User: A phenylalanine on a helix stands out at the site this nanobody covers on Prp, a ribosomal-processing cysteine protease from an unclassified Spiroplasma.

Target: MIVIMVRFQIQRQQNNYYQVIVSGHSGFKAKGQDIVCSAVSAVVFGTLNALDRQCQDSISISVKDDIIIKVLEVQAVNQIVLNTMVYQLQTIAEQYPQNIEIKEI

Starting nanobody: QVQLVESGGGLVQAGGSLRLSCAASGSTSIILMTGWYRQAPGKQRELVAAIDILGFIDYADSVKGRFTLSRDNAKNTVYLQMNSLKPEDTAVYYCNVLQRSSYWGQGTQVTVSS

Co-folded model of the target and the binder:
């Protein structure tokens, strides 16, 4: 049985990122899954902080039920930061495919 | 600047319950993590419970099963429900909000009598 804990929905056009939606099943986890949750949280924390510090005029981040990252203006810096996040998440997903879903929309 | 308003502390008998709340206001920056720390006299401040932006919650081992952290995003408020309180839970409880930097509340005293 596959138990997805977090989903990343990525919108791209012509190799550029325009939107990332992060959604998940939050709450308590089974013991032994703390490593996956810690890794995903570290990647997302670092990325959101980097976007807020370095890309604040070209990126919009909203947090309601889901985290929605929107690219207001494509710039090299916001594309590198977002692409780096995606590569890191893909690395984690290779080891824990039942917990993390990354999907292009 | 983020303003943090803590409430709900007080004196309670062992086995009792208290509910702490922390309301955050004044900033448009993203809140990455919100939580509660506590400090007893002569001890270091220690994590009690924290919830991150993804909704993952971490509890100190000493409070698991007795304390419950919850969040109301509409009010920018987190709550710590503390049940089955013990004298060793006596401490000043501090709200912490992580944005670009950490911001701390003034602290609220929780005293659990035998």

How do they meet?

Model: All structures and binding outcomes here are computed, not measured. Numbering is sequential along each chain, without an antibody scheme.

That phenylalanine, target Phe45, meets binder Met33 in CDR1 and Asp52 and Ile53 in CDR2. Binder Leu54 rests against target Val40, Ser41 and Val44, while Arg100 in CDR3 forms a salt bridge with the target's own Asp52.

User: What does the binder replacement I53W do?

Model: It is predicted to bind worse. Binder Ile53 nestles among target Phe45, Leu48, Val63 and Ile67; with tryptophan, the nanobody cannot be placed reliably. The large ring may not fit this hydrophobic patch.

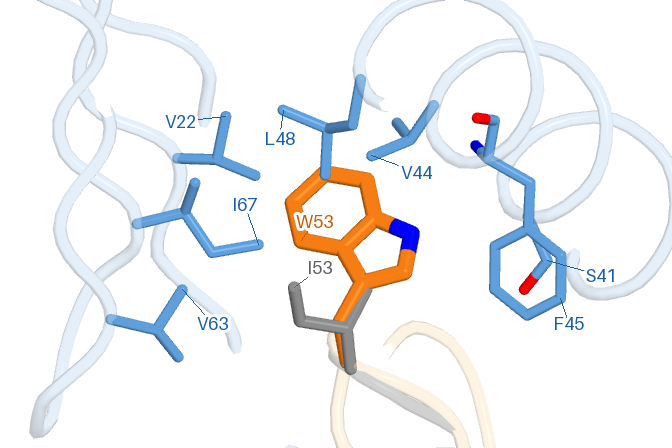
I53W overlaid on the earlier pose near target Phe45 and Ile67, with the old side chain gray, the new orange and target residues blue. Only one of the repeated predictions is pictured each time, with dashes for its possible hydrogen bonds; some don't hold up in repeat predictions, and the text doesn't count them.

User: What about I30G, L32I and R100K?

Model: Predicted binding is far worse. Binder Ile30 and Leu32 originally touch target Ile61 and Leu48, respectively. Glycine removes a side chain, isoleucine shifts a branch, and lysine offers fewer hydrogen bonds than arginine, but the uncertain pose leaves the cause open.

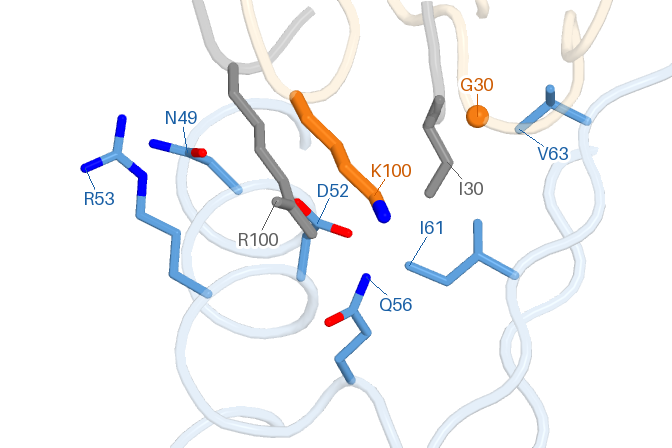
R100K and I30G, with target Asp52, Arg53 and Ile61.

User: And D52L with R100H?

Model: This pair is predicted to bind far worse, with no dependable pose. Leucine cannot reproduce binder Asp52's hydrogen bond to target Ser41, and mostly neutral histidine is a poor substitute in Arg100's salt bridge. Either could matter.

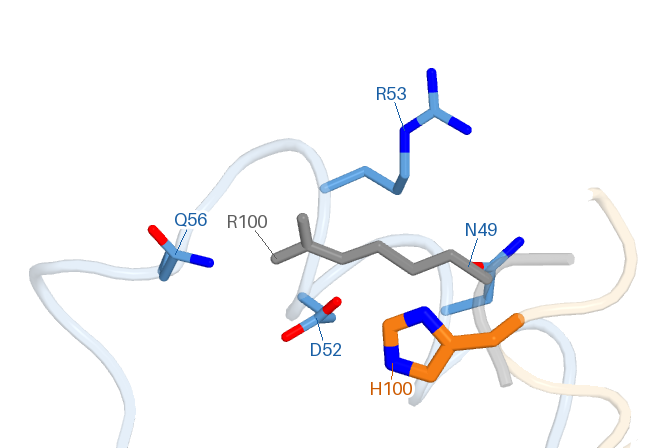
R100H beside target Asp52, Arg53 and Gln56.

User: How do I30L, L32E and L54A fare?

Model: Far worse in predicted binding, and the placement is unclear. Glutamate brings charge to where binder Leu32 meets target Leu48, while alanine shortens the side chain covering target Val40 and Val44. Both plausibly cost hydrophobic packing.

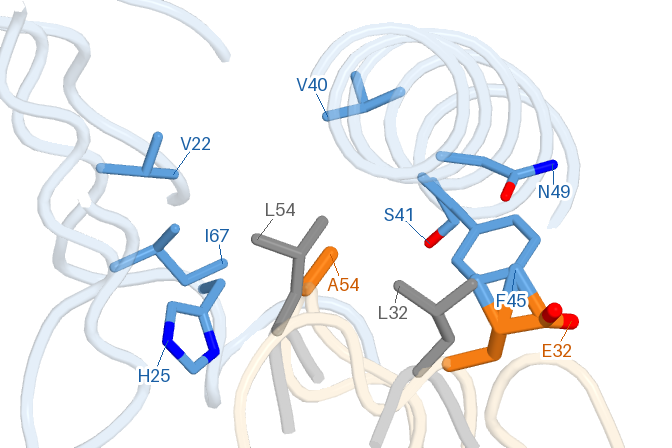
L54A and L32E, with target Val40, Ser41 and Phe45.

User: What happens with L32R, I53L and R100Y?

Model: The nanobody is predicted to bind far worse, so the start remains the best design so far. This step charges one hydrophobic contact, reshapes another and removes the charge facing target Asp52. Without a trustworthy pose, their effects remain tangled.

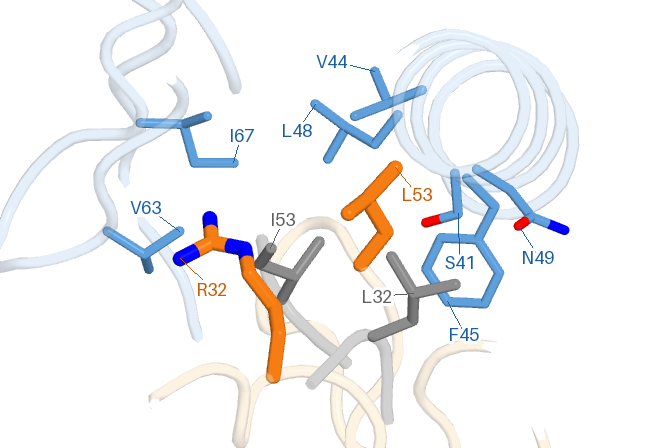
I53L and L32R overlaid on the earlier pose, near target Phe45 and Leu48.

User: What about M33Q and G55K?

Model: Together they are predicted to bind better, and both carry forward. Binder Gln33 gives up methionine's contact with target Phe45, which binder Leu98 now touches, and binder Ile30 gains target Val63. Lys55 trades glycine's backbone hydrogen bond with target Gly27 for one to target Asp65's backbone. Lysine's reach may help, though neither replacement is isolated.

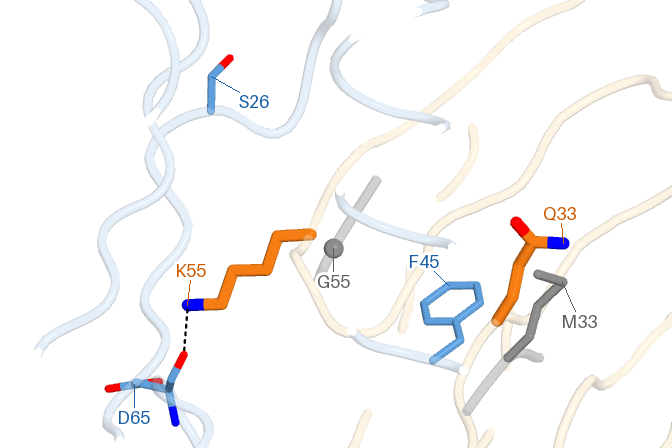
G55K and M33Q, with target Ser26, Phe45 and Asp65.

User: And K55N with I57N?

Model: Predicted binding is about the same, so neither is kept. Binder Asn55 loses the bond to target Asp65, and residue 57 switches its hydrogen bond from target Gly27 to Lys29. New contacts, including binder Phe56 against target Val40, may compensate.

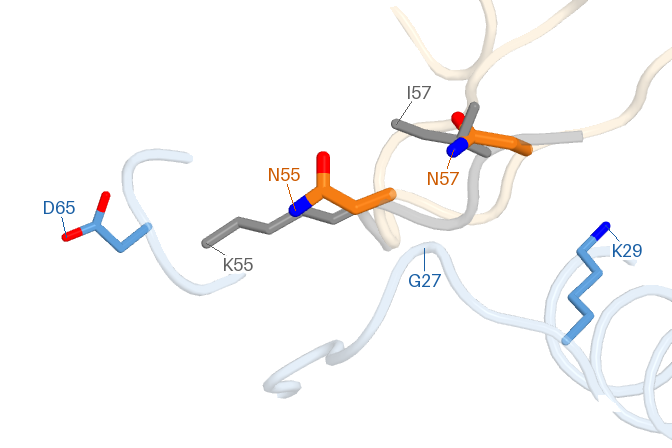
K55N and I57N near target Gly27, Lys29 and Asp65.

User: What does D58A do alone?

Model: It leaves predicted binding essentially unchanged and is set aside. Binder Asp58 forms a salt bridge with target Lys29 but also lies near target Asp34. Alanine removes both attraction and repulsion, which may cancel.

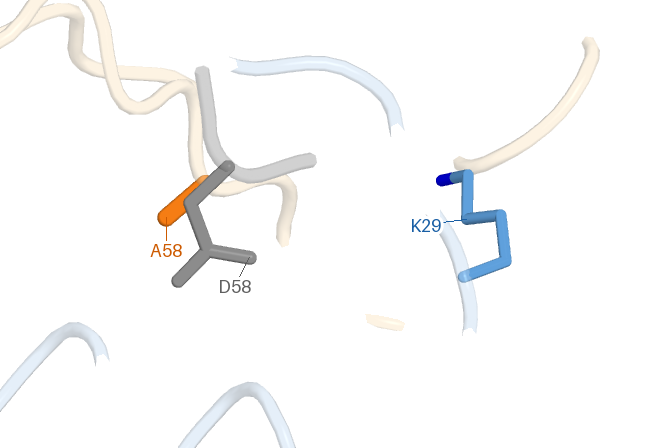
D58A beside target Lys29.

User: How about F56H, I57F and R100K?

Model: This variant is predicted to bind worse. Binder His56 only grazes target Cys37, which the more hydrophobic phenylalanine rests against, and Phe57 loses isoleucine's backbone bond to target Gly27. Lys100 keeps the salt bridge, so the CDR2 losses seem likelier causes, although binder Leu98 also leaves target Phe45.

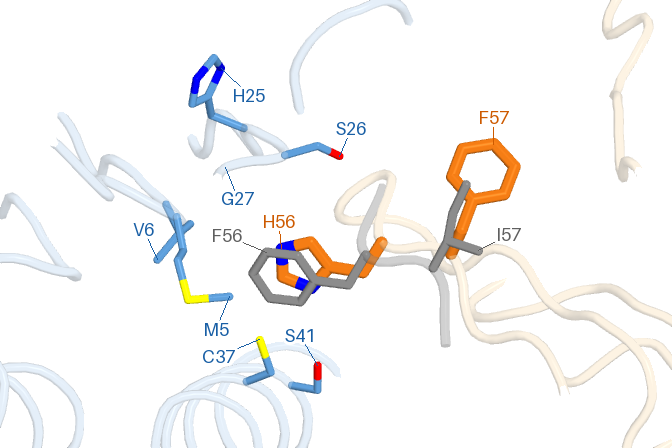
F56H and I57F, with target Met5, Gly27 and Cys37.

User: And D58K?

Model: Lysine is predicted to bind better and joins the best design so far. The salt bridge to target Lys29 disappears and nothing steady replaces it, so contacts do not explain the gain. Since alanine makes no difference, longer-range attraction, perhaps to target Asp34, is a possibility.

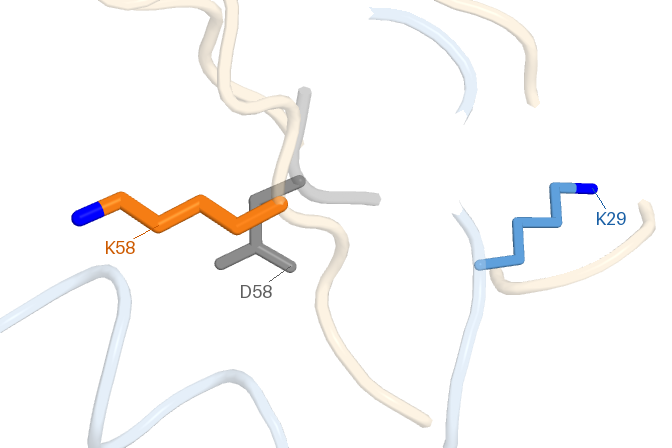
D58K beside target Lys29.

User: What comes of D52W, L54Q and R100K?

Model: Modelled binding is far worse, with no reliable placement. Tryptophan may crowd the spot where binder Asp52 bonds to target Ser41, and glutamine brings a polar amide to the target valines that Leu54 covers.

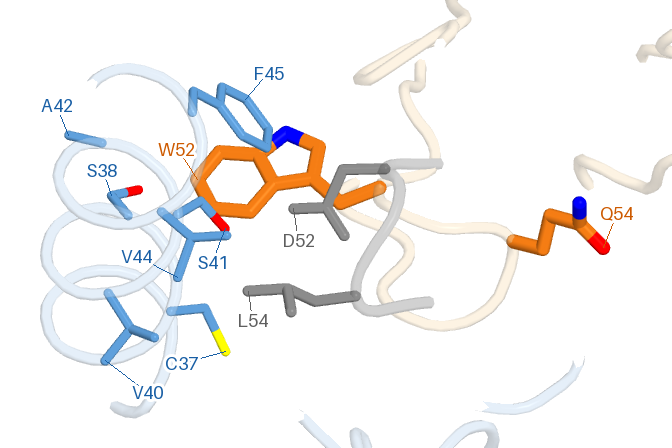
L54Q and D52W overlaid on the earlier pose, near target Ser41, Val44 and Phe45.

User: What about R100N with S101R?

Model: The pair is predicted to bind about equally well and is not retained. Binder Asn100 loses the salt bridge and merely brushes target Asn49 and Arg53; residue 101 has no lasting contact either way. The bridge seems dispensable here, though Arg101 may compensate by preserving the loop's charge.

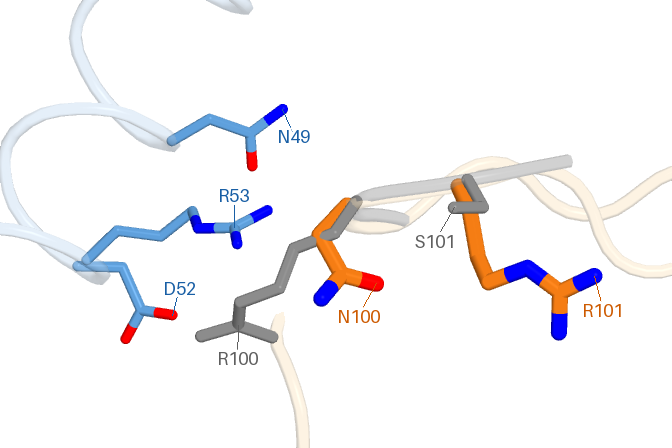
R100N and S101R, with target Asn49, Asp52 and Arg53.

User: And T34M with K55G?

Model: Predicted binding gets worse. Glycine loses lysine's hydrogen bond and packing with target Asp65, and binder Leu54 slips from target Ser41. Binder residue 34 holds no contact before or after, making the lost lysine the likelier cause.

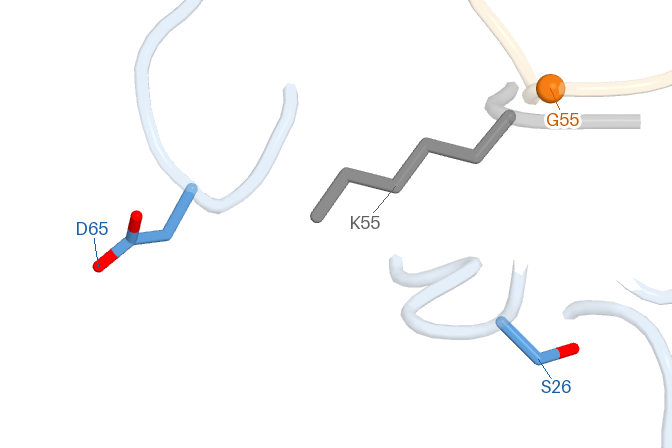
K55G near target Ser26 and Asp65.

User: How do L54H, K55S and L98I do?

Model: They are predicted to bind far worse, leaving the pose uncertain. Histidine puts a polar ring by the target valines, serine probably cannot reach target Asp65, and isoleucine reshapes a contact with target Phase45. Any could contribute.

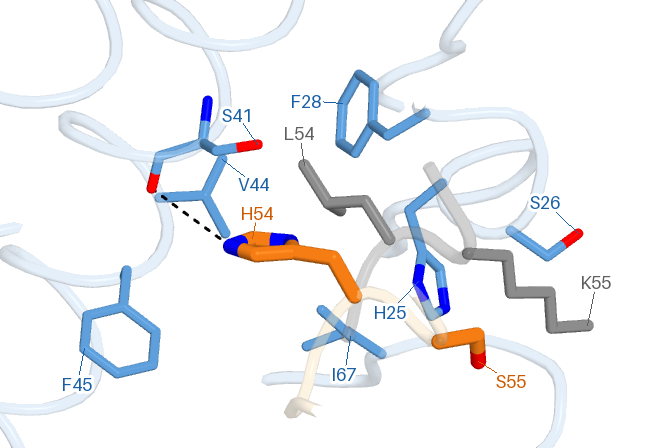
L54H and K55S, with target Ser26, Ser41 and Val44.

User: What about T34M, Q99M and S101R?

Model: This design is predicted to bind better, and all three are kept. Binder Met99 skims target Asn49 just as glutamine does, while residues 34 and 101 still make no stable contact. The contacts offer no explanation.

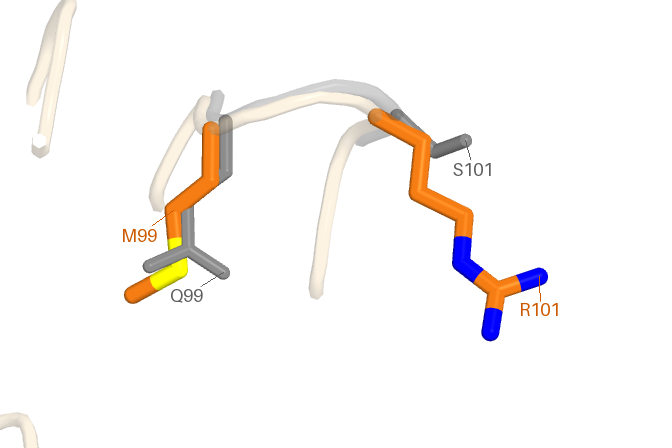
Q99M and S101R, with no target residue near enough to draw.

User: And L32M with R100Q?

Model: The prediction is worse binding. Binder Met32 keeps target Phase45 but loses Leu48, suggesting branched leucine fits better. Binder Gln100 exchanges the salt bridge with target Asp52 for a hydrogen bond to target Arg53. Either replacement may be responsible.

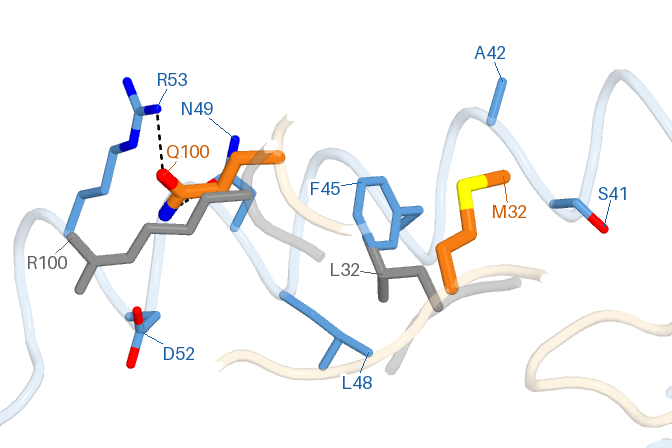
R100Q and L32M, with target Phe45, Leu48, Asp52 and Arg53.

User: What does L54V do?

Model: On its own, it is predicted to bind far worse. Leucine spans target Val40, Ser41 and Val44, whereas valine reaches only Val44. Binder Ile53 and Phe56 gain contacts with target Leu48 and Val6, respectively, without making up the loss, so leucine's extra length appears important.

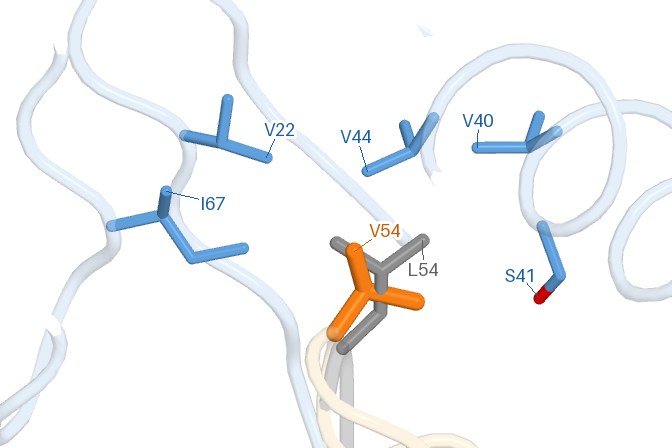
L54V among target Val40, Ser41 and Val44.

User: Which design comes out best, and what does this target want?

Model: The best carries M33Q, T34M, G55K, D58K, Q99M and S101R. It is predicted to bind far better than the start, with moderate confidence in its interface.

Final nanobody: QVQLVESGGGLVQAGGSLRLSCAASGSTSIILQMGWYRQAPGKQRELVAAIDILKFIKYADSVKGRFTLSRDNAKNTVYLQMNSLKPEDTAVYYCNVLMRRSYWGQGTQVTVSS

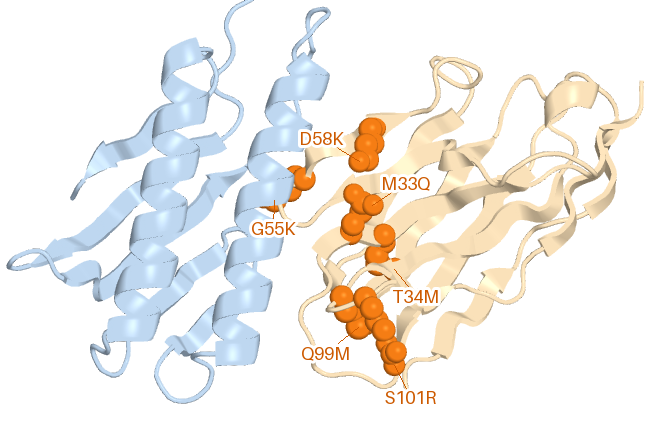
The final complex, with the target pale blue, the binder pale orange and side chains changed from the start as orange spheres.

The predictions favor a closely fitted hydrophobic core in CDR2: Leu54 against target Val40 and Val44, and Ile53 against target Phe45, Val63 and Ile67. They disfavor shortening the first or making the second bulky.

With evidence only from combined replacements, they also favor keeping binder Leu32 and Leu98 around target Phe45, aromatic Phe56 against target Cys37, and binder Asp52 bonded to target Ser41.

Around that core, they favor lysine at binder position 55, reaching target Asp65's backbone, and at 58, without a clear partner. Binder Arg100 pairs with target Asp52, though one variant loses that bridge at no evident cost. Combinations that bring new charge or polarity to the binder's hydrophobic positions 32 and 54 are predicted to bind far worse and are best avoided.